# Supplementary Note: Sequential Changes to a Nanobody Against a VOC Family Protein

The target was a VOC family protein from Hyphomicrobiales.

Target sequence: MLDHIGIHTHQLPLMKDFYETALAPLGYEKIFEHEDGAGFGQDGEISLWLVSTGHNGRGVNIALQSEDRLGVVRFYNAAMESGAKSNGGPSLRPQFHPDFFAAFVIDPDGNNLSAICRSPEWVEG

Starting nanobody, numbered sequentially like the target: QVQLQESGGGLVQAGGSLRLSCATSTHLSRISFVAWFRQAPGKEREFVAVLNLVGGGTDYANSVKNRFTISRDNAKNTVYLQMNSLKPEDTAVYYCAAELSRLYSSRGKYKLNWGQGTQVTVSS

This is the structural model for those sequences.
Amino acid sequence: MLDHIGIHTHQLPLMKDFYETALAPLGYEKIFEHEDGAGFGQDGEISLWLVSTGHNGRGVNIALQSEDRLGVVRFYNAAMESGAKSNGGPSLRPQFHPDFFAAFVIDPDGNNLSAICRSPEWVEG
Amino acid sequence: QVQLQESGGGLVQAGGSLRLSCATSTHLSRISFVAWFRQAPGKEREFVAVLNLVGGGTDYANSVKNRFTISRDNAKNTVYLQMNSLKPEDTAVYYCAAELSRLYSSRGKYKLNWGQGTQVTVSS
């Protein structure tokens, strides 16, 4: 079972703001804040860390689950409004799974970040 | 938030066409996306089509793909659903839904706004 993901960045302030905004539609909150890092997660448990130390994280590819397809659209739009580069807008990608609905962005550090919904649900709540 | 008004529903013969309109209370540049849903009697509401106003992308339910086209007219603050080759199973109340861009809404709150619906009836 994966415990968490750590992303190293040389532009921590920008990455903190980006991740807080882009992950909010997926139910993530900034749980821990420090000048050398930030921790994001759900239900009070951190699963993604941004840290200012170590080697750069370029080449990381992270896919996060969305509970519904609306969350995928919201994720993409929030990320794009926060300065992401598009790597594929929200759409069905049946070559992976009949209900595979996903969006893909490139974060400010050049990492691939995506949201995936595997159910046909569009519902709010 | 944003108010939505559907129009253009009615009775049509199978194989016919209708165009639904979703007029928005604000400029489309302030809206994140517009989607169409439908609900037939005794069935759950189902997705029909979405226009993402960030980037202009569209997506359709498999049952309507290649028959329905979603589009927009920015000058009229209106999103359209062109429905061609209509079938009796397309009979439903059609709803548009939208939400404001995060830049123009209360932070941290995501809320779909729904129209009142317009009836489409396709007779054989």

Every structure, contact and binding effect described below was computed, and none was measured in a laboratory.

## 1. Lys111Tyr

The starting design served as the first template. The only change in this candidate was at Lys111, near the end of CDR3, where the side chain just grazed Arg74 of the target. Tyrosine replaced its flexible positive charge with an aromatic ring.

The predicted affinity conferred by Lys111Tyr was about equal to that of the template, which was retained. Tyr111 made the same marginal contact with the target's Arg74. The original contact was so slight that there was probably little to lose or gain here.

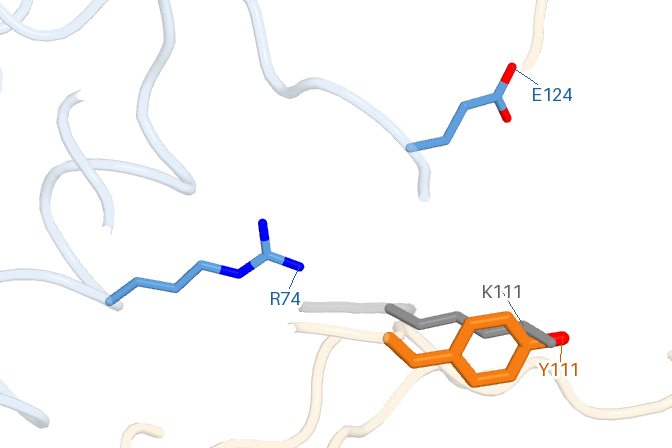
Close-up of Lys111Tyr, with the old side chain in gray, the new one in orange and the target's Arg74 and Glu124 in blue. In every panel, a dashed line is a polar contact in that particular model; some don't hold up in repeat predictions, and the text doesn't count them.

## 2. Ser32Tyr + Arg102Tyr + Leu112Val

This candidate changed CDR1 once and CDR3 twice. In the template, Ser32 hydrogen-bonded to the target's Asn77 through both its backbone and its side chain. Arg102 packed against Thr21 and formed a salt bridge with Glu81, while Leu112 lightly touched Leu70, Arg74 and Glu124.

Had these changes gone ahead, the template would have been expected to remain by far the better binder of the target, so it stayed in place. The model did not settle on a reliable placement for the variant, and no new contacts could be read. Arg102Tyr removed the positive charge that faced Glu81, which may have contributed, but the three changes were not separated.

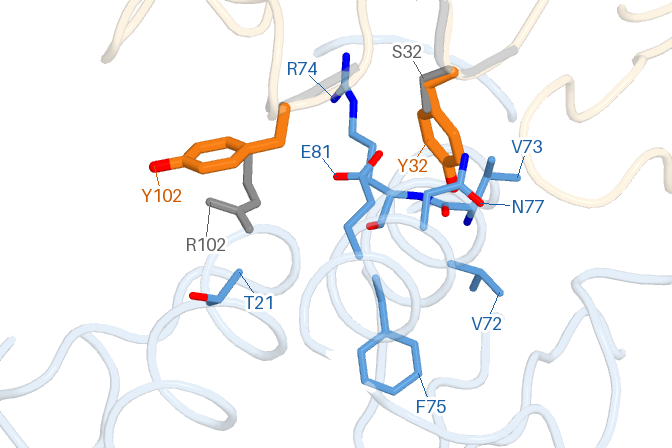
Close-up of Arg102Tyr and Ser32Tyr, with the variant laid onto the earlier design's pose and the target's Thr21, Val72, Val73, Arg74, Phe75, Asn77 and Glu81 drawn.

## 3. Phe33Tyr + Arg102Pro + Tyr110Leu

Phe33 in CDR1 packed against Leu70 and Val73, a greasy patch on the target. In CDR3, Arg102 held its salt bridge with Glu81 and its packing on Thr21, and Tyr110 lay against Pro25 and Arg74. The candidate altered all three.

Together, the changes appeared strongly detrimental to predicted binding, and the template was unchanged. Again the modelled position of the variant was too uncertain to interpret. Proline could not replace the charge of Arg102, and leucine lacked the aromatic ring of Tyr110. Either loss might have mattered, but the result does not say which did.

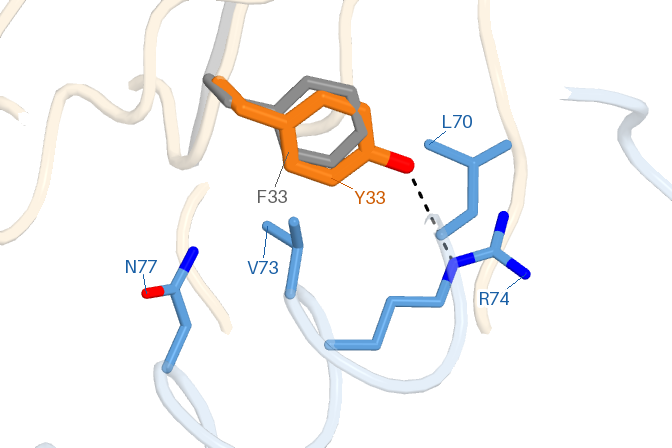
Close-up of Phe33Tyr, with the target's Leu70, Val73, Arg74 and Asn77 drawn.

## 4. Leu103Gly

This candidate carried a single change in the middle of CDR3. Leu103 had only a fleeting contact with the target's Glu81, and glycine removed its side chain altogether.

The predicted affinity conferred by Leu103Gly exceeded that of the template, and the glycine variant became the new template. Gly103 itself still did little more than brush Glu81. The gain appeared next door, where the backbone of Arg102 now hydrogen-bonded to Glu81. Glycine is small and flexible, which may have let this stretch of the loop settle closer to the target.

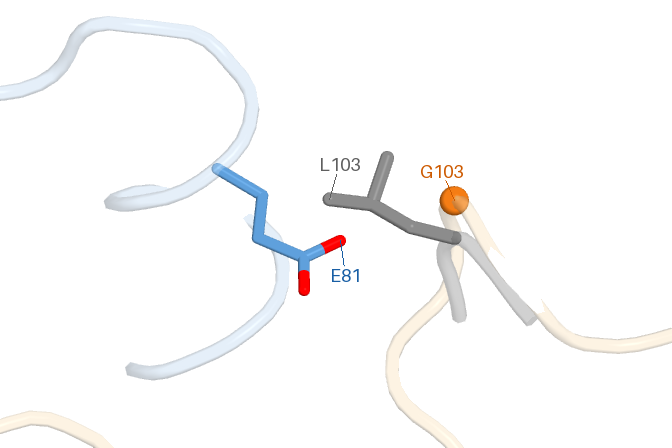
Close-up of Leu103Gly, with the target's Glu81 drawn.

## 5. Phe33Trp + Ser101Thr + Tyr110Leu

Here the aromatic Phe33, packed on Leu70 and Val73, was exchanged for the larger tryptophan. Ser101, which hydrogen-bonded to the target's Glu81, became threonine, and Tyr110, resting on Pro25 and Arg74, became leucine.

If this set were adopted, the template was predicted to be much the better binder of the target, and it was kept. No trustworthy arrangement of the variant emerged, so its contacts are unknown. Tryptophan may have been too bulky for the space that Phe33 occupied, though the other two changes could equally have been responsible.

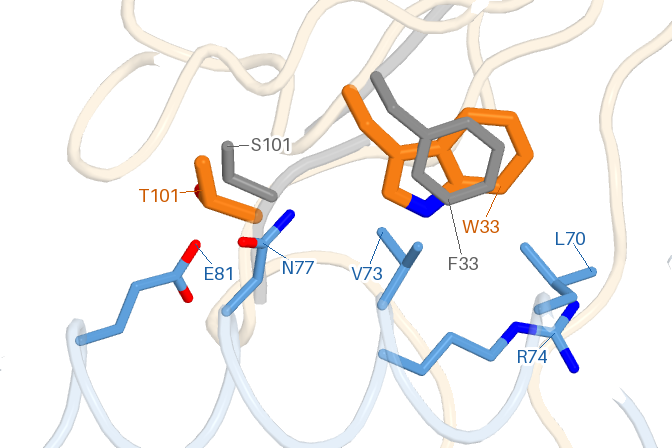
Close-up of Phe33Trp and Ser101Thr, with the target's Leu70, Val73, Arg74, Asn77 and Glu81 drawn.

## 6. Phe33Tyr + Asp59Leu + Arg102Asn

In the current template Phe33 packed on Leu70 and Val73, and Asp59 in CDR2 lay against Phe101 and Trp122. Arg102 packed on Thr21 while its backbone hydrogen-bonded to Glu81. The candidate replaced all three residues.

The combination appeared detrimental to predicted binding, and the template stood. Many contacts nevertheless survived. Tyr33 and Leu59 touched the same target residues as before, and Asn102 kept the backbone bond to Glu81 and packed on it. Val54 also reached Glu81, and Arg107 gained a hydrogen bond to Thr21. The clearest loss was the packing of Arg102 on Thr21, perhaps because asparagine is shorter, but the contacts do not fully explain the result.

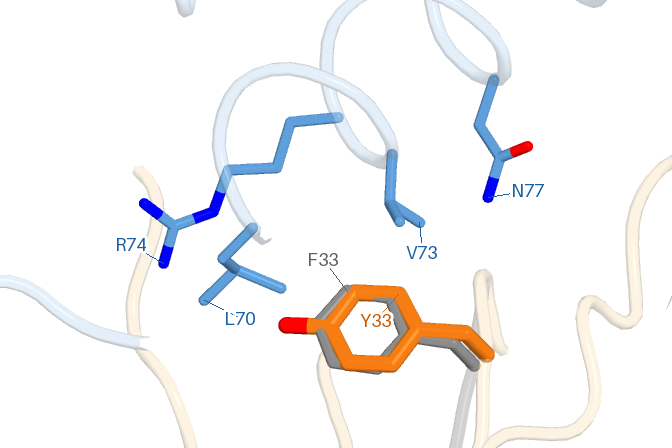
Close-up of Phe33Tyr, with the target's Leu70, Val73, Arg74 and Asn77 drawn.

## 7. Ser32Phe + Arg102Tyr + Leu112Tyr

Three aromatic residues were introduced at once. Ser32 had bonded to Asn77 through backbone and side chain, Arg102 had packed on Thr21 and bonded to Glu81 through its backbone, and Leu112 had packed on Leu70.

The predicted affinity conferred by the three changes trailed that of the template by a wide margin, and the template was retained. The model gave no dependable view of the altered interface. Phenylalanine has no polar group with which to replace the side-chain hydrogen bond of Ser32, a plausible but unisolated part of the loss.

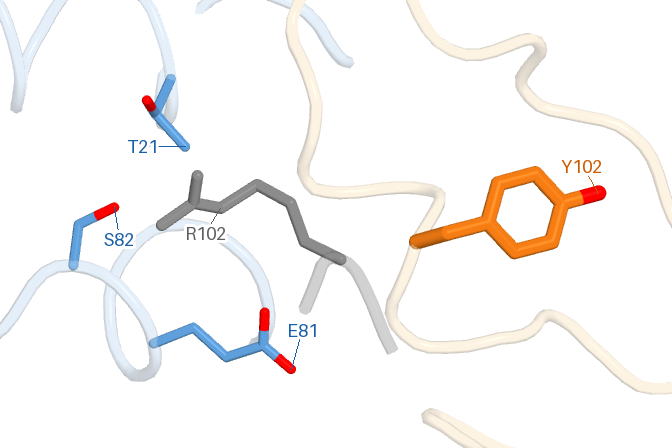
Close-up of Arg102Tyr, with the variant laid onto the earlier design's pose and the target's Thr21, Glu81 and Ser82 drawn.

## 8. Phe33Val

This candidate tested Phe33 alone. The aromatic ring, packed on the target's Leu70 and Val73, gave way to a smaller, branched aliphatic side chain.

Were Phe33Val carried forward, the template would be expected to be far the better binder of the target, so the phenylalanine remained. Val33 still packed on Leu70 but no longer on Val73, which Asn52 now touched instead. Both Ser32 hydrogen bonds to Asn77 disappeared, as did the packing of Val54 on Met80. Valine was probably too small to fill the space left by the ring, and neighbouring contacts were lost with it.

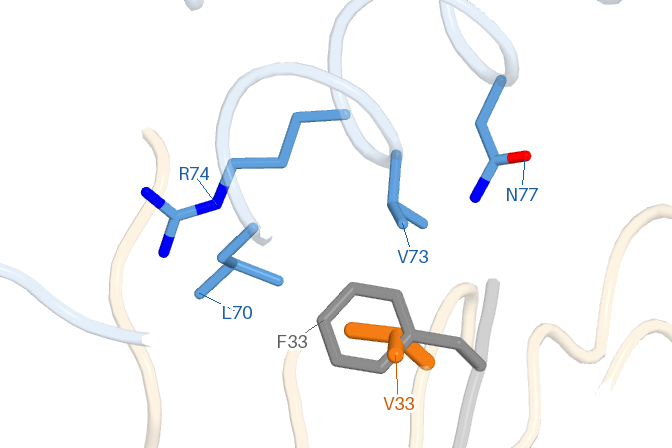
Close-up of Phe33Val, with the target's Leu70, Val73, Arg74 and Asn77 drawn.

## 9. Ser32Asn + Val54His + Arg102His

Ser32 bonded twice to the target's Asn77, Val54 in CDR2 packed on Asn77 and Met80, and Arg102 combined packing on Thr21 with a backbone hydrogen bond to Glu81. The candidate changed each of them to a larger or differently shaped polar residue.

The three changes together appeared detrimental to predicted binding, and the template was left as it was. Asn32 preserved both bonds to Asn77. His54 kept its packing on Asn77 and gained packing and a hydrogen bond at Glu81, but lost Met80. His102 packed on Thr21 and Ala78 without the backbone bond to Glu81. Placing polar histidine where valine had met Met80 may have cost hydrophobic contact, though no single change can be blamed.

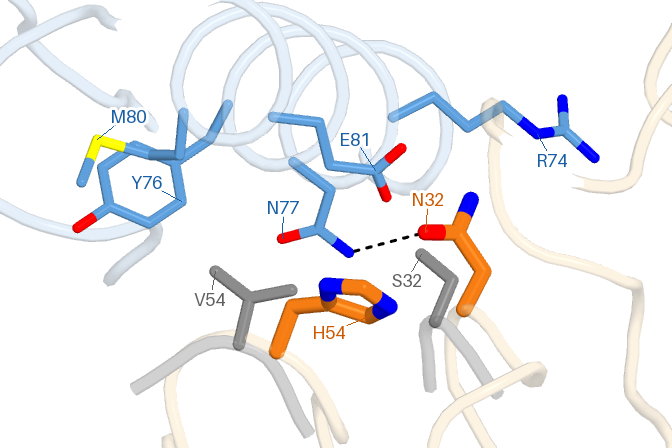
Close-up of Val54His and Ser32Asn, with the target's Arg74, Tyr76, Asn77, Met80 and Glu81 drawn.

## 10. Val54Ile + Ser101His + Tyr110Arg

Val54 packed on Asn77 and Met80, Ser101 hydrogen-bonded to Glu81, and Tyr110 lay on Pro25 and Arg74. This candidate slightly enlarged the first, gave the second an imidazole ring and turned the third into a positively charged residue.

The predicted affinity conferred by this combination fell far below that of the template, which was kept. The variant's placement could not be modelled with confidence. Arg110 would have put a positive charge near the target's own Arg74, so repulsion between like charges is a possible cause, but the other changes remain entangled with it.

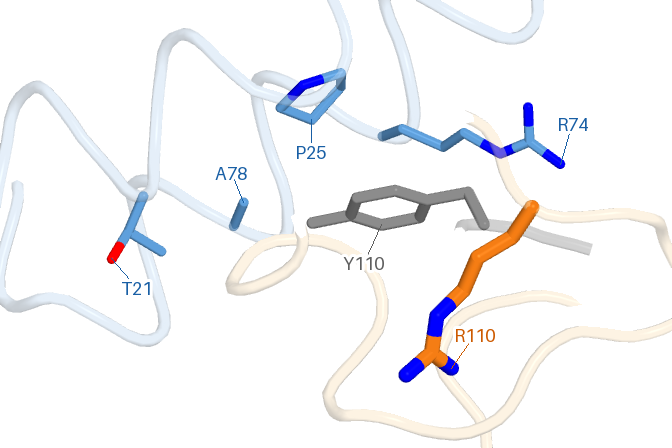
Close-up of Tyr110Arg, with the variant laid onto the earlier design's pose and the target's Thr21, Pro25, Arg74 and Ala78 drawn.

## 11. Gly103Tyr + Ser105Gly + Ser106Arg

All three changes fell in the central part of CDR3. Gly103 only skimmed the target's Glu81, and neither Ser105 nor Ser106 had a lasting contact with the target.

If these changes went ahead, the template was predicted to be the better binder of the target, and it was not replaced. This happened even though the side chain of Tyr103 packed on Glu81 and hydrogen-bonded to its backbone. Gly105 and Arg106 still found no steady partner. The contacts do not account for the decline; the loss of a flexible glycine at 103 is one possibility.

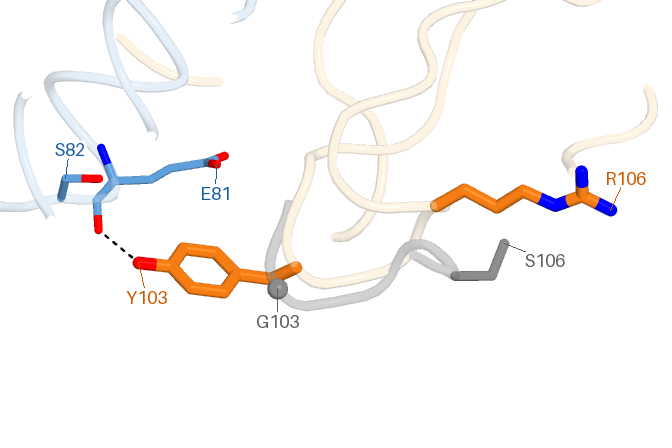
Close-up of Gly103Tyr and Ser106Arg, with the target's Glu81 and Ser82 drawn.

## 12. Ser105Arg

Ser105 was changed on its own. It sat in CDR3 without a steady target contact, and arginine gave it a long, positively charged side chain.

Ser105Arg appeared detrimental to predicted binding, and serine was retained. Arg105 found no lasting contact in this model. A long charged side chain without a partner may carry a cost, but nothing in the contacts shows one directly.

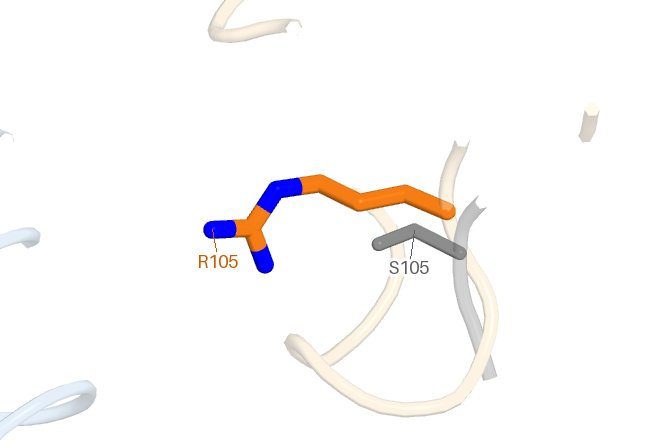
Close-up of Ser105Arg, with no target residue close enough to be drawn.

## 13. Asn52Pro + Asp59Glu + Lys111Tyr

Two changes lay in CDR2. Asn52 hydrogen-bonded to the target's Asn77, and Asp59 packed on Phe101 and Trp122. The third, Lys111Tyr, returned at the position that lightly touched Arg74.

The predicted affinity conferred by the trio was far lower than that of the template, which was carried on unchanged. No reliable set of contacts was available for the variant. Proline has no polar side chain to replace the bond from Asn52. Because Lys111Tyr had been nearly neutral alone in the original background, the CDR2 changes are the likelier source of the loss, although they were not tested apart.

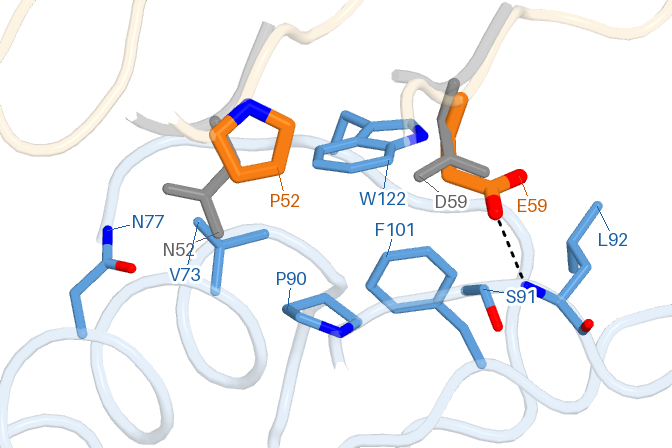
Close-up of Asp59Glu and Asn52Pro, with the target's Val73, Asn77, Pro90, Ser91, Leu92, Phe101 and Trp122 drawn.

## 14. Val50Ile + Ser101His + Ser105Arg

Val50 in CDR2 packed on the target's Trp122, Ser101 hydrogen-bonded to Glu81, and Ser105 had no steady contact. The candidate lengthened the first side chain and introduced histidine and arginine in CDR3.

With these changes in place, the template was expected to be outperformed as a binder of the target, and the variant became the new template. Ile50 packed on Val73 as well as Trp122. His101 kept its hydrogen bond to Glu81 and added packing, while Arg105 formed a salt bridge with Asp17. Tyr104 also packed on and hydrogen-bonded to Asp17. In exchange, Glu99 lost its packing on Arg74 and Arg102 its backbone bond to Glu81. The opposite charges of Arg105 and Asp17 offer a plausible reason for the gain, which the three changes share.

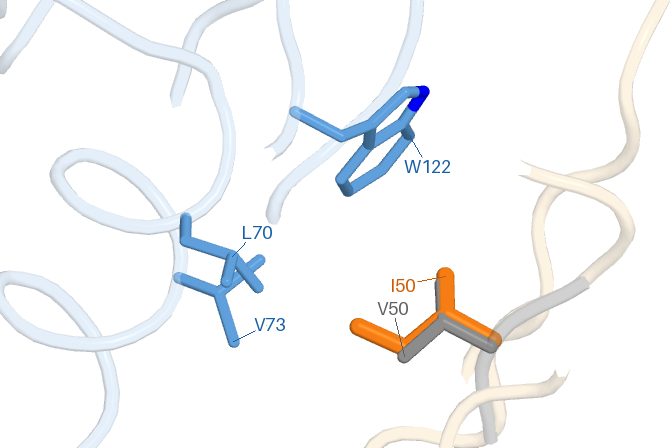
Close-up of Val50Ile, with the target's Leu70, Val73 and Trp122 drawn.

## 15. Tyr104Leu

Tyr104, in CDR3, packed on the target's Asp17 and hydrogen-bonded to it. Leucine kept some bulk but removed both the ring and the hydroxyl group.

Tyr104Leu appeared close to inconsequential for predicted binding, and the template kept its tyrosine. Leu104 lost the Asp17 contacts and only lightly met Thr21. The hydrogen bond from Tyr104 therefore probably contributed little in this setting.

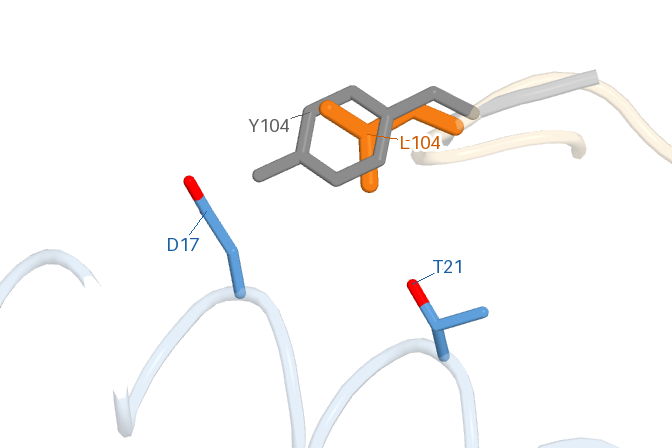
Close-up of Tyr104Leu, with the target's Asp17 and Thr21 drawn.

## 16. Leu53Phe + His101Arg + Ser106Gly

Leu53 in CDR2 and Ser106 in CDR3 had no steady target contacts, whereas His101 packed on and hydrogen-bonded to Glu81. The candidate changed all three.

The predicted affinity conferred by the combination exceeded that of the template, and these changes were carried forward. Arg101 packed on Glu81 and formed a salt bridge with it. Phe53 remained without a steady contact, and Gly106 just reached Thr21. Elsewhere, Val54 gained Tyr76, the backbone of Gly103 bonded to Glu81, and Tyr104 exchanged Asp17 for Ser82. Ser32 lost its backbone bond to Asn77 but kept the other. The full positive charge of Arg101 probably suited the acidic Glu81, though the other changes may have helped.

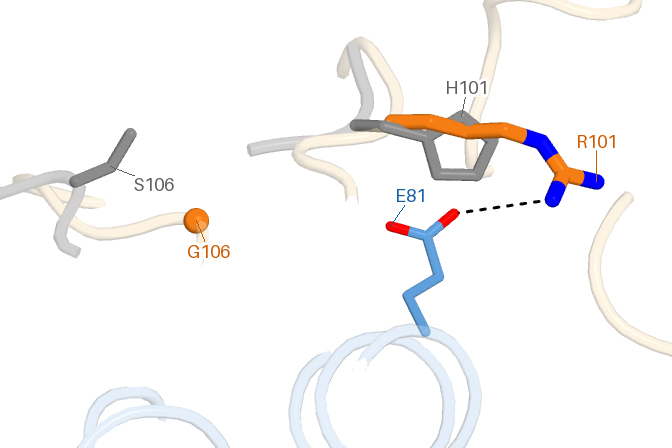
Close-up of His101Arg and Ser106Gly, with the target's Glu81 drawn.

## 17. Ser32Ala + Arg102Ser + Gly103Glu

Ser32 hydrogen-bonded to the target's Asn77, and both Arg102 and Gly103 bonded to Glu81 through their backbones. The candidate removed a hydroxyl group, shortened a charged side chain and added a negative charge.

Should these changes be adopted, the template was predicted to remain the better binder of the target, and it did not change. Ala32 barely met Asn77, and positions 102 and 103 lost their steady contacts. Arg105 lost Asp17, and Tyr104 moved from Ser82 to Arg74, Asn77 and Ala78. Glu103 brought a negative charge towards the target's Glu81, so repulsion may have contributed to the joint loss.

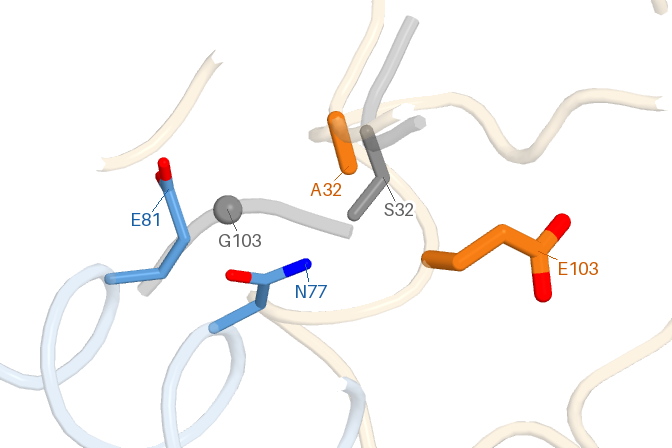
Close-up of Ser32Ala and Gly103Glu, with the target's Asn77 and Glu81 drawn.

## 18. Val34Met + Arg101Ala + Arg105Tyr

Val34 in CDR1 had no steady target contact. Arg101 and Arg105 each packed on an acidic target residue and formed a salt bridge with it, Glu81 and Asp17 respectively. The candidate altered all three.

The set appeared detrimental to predicted binding, and the template was retained. Ala101 scarcely touched Glu81, Tyr105 had no steady contact, and Met34 made none. Gly103 lost its backbone bond to Glu81, Tyr104 its packing on Ser82, and Arg107 its packing on Glu20, while Glu99 gained packing on Arg74. Losing two positive charges opposite acidic residues is the likeliest reason, though Val34Met was not tested separately.

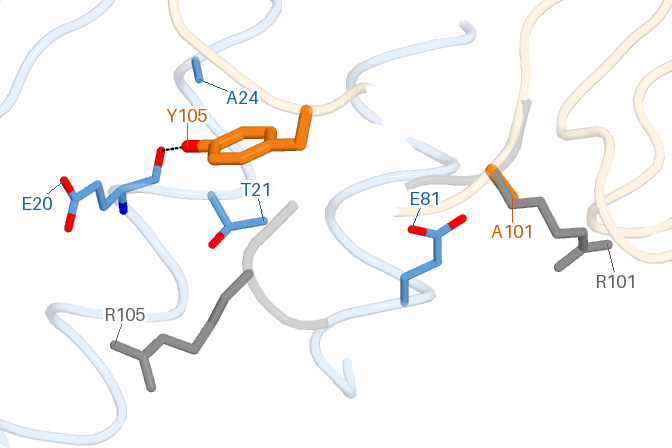
Close-up of Arg105Tyr and Arg101Ala, with the old binder laid onto the new pose and the target's Glu20, Thr21, Ala24 and Glu81 drawn.

## Final design

The best design overall was the template established by candidate 16. It differed from the start by Val50Ile, Leu53Phe, Ser101Arg, Leu103Gly, Ser105Arg and Ser106Gly, and was predicted to bind far better than the starting nanobody. Its modelled interface carried moderate confidence.

Final sequence: QVQLQESGGGLVQAGGSLRLSCATSTHLSRISFVAWFRQAPGKEREFVAILNFVGGGTDYANSVKNRFTISRDNAKNTVYLQMNSLKPEDTAVYYCAAELRRGYRGRGKYKLNWGQGTQVTVSS

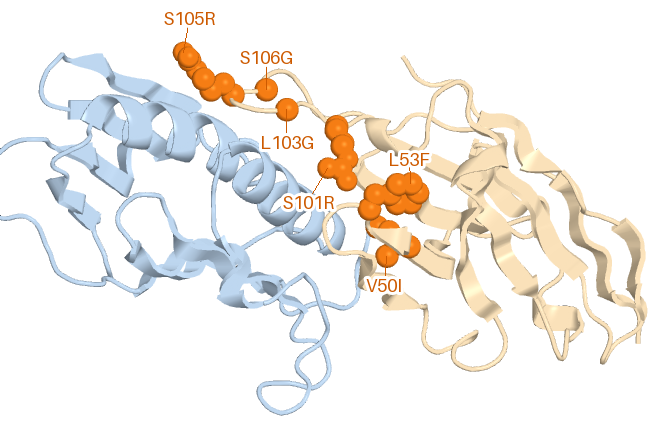
The whole final complex, with the target in pale blue, the binder in pale orange and the side chains that differ from the start shown as orange spheres.

## What this target wants from a binder

The predictions favored a hydrophobic base flanked by well-placed charges. Phe33 was the clearest anchor, against Leu70 and Val73: valine alone was far worse, and tyrosine and tryptophan appeared only in losing combinations. Isoleucine at 50, facing Val73 and Trp122, belonged to a winning set. Val54 and Tyr110 were best left alone, since every replacement tried there came in a losing set.

The acidic residues Asp17, Glu20 and Glu81 favored positive charge from CDR3. Arginine at 101 suited Glu81 in the best design. Arginine at 105 depended on context, being unfavorable alone but part of a winning set once it met Asp17. Arg102 was also worth keeping, as all its replacements sat in losing sets. In the other direction, Glu99 paired with the target's Arg74.

Glycine at 103 was favored by a direct test, while tyrosine and glutamate there occurred in losing sets. Near Asn77, small polar Ser32 and Asn52 were the safer choices, and Asp59 was better kept, though none of these three was tested alone. Positions 104 and 111 tolerated the single changes tried. The predictions advised against shrinking Phe33 and, less certainly, against negative charge near Glu81, positive charge near Arg74 and proline at 52 or 102.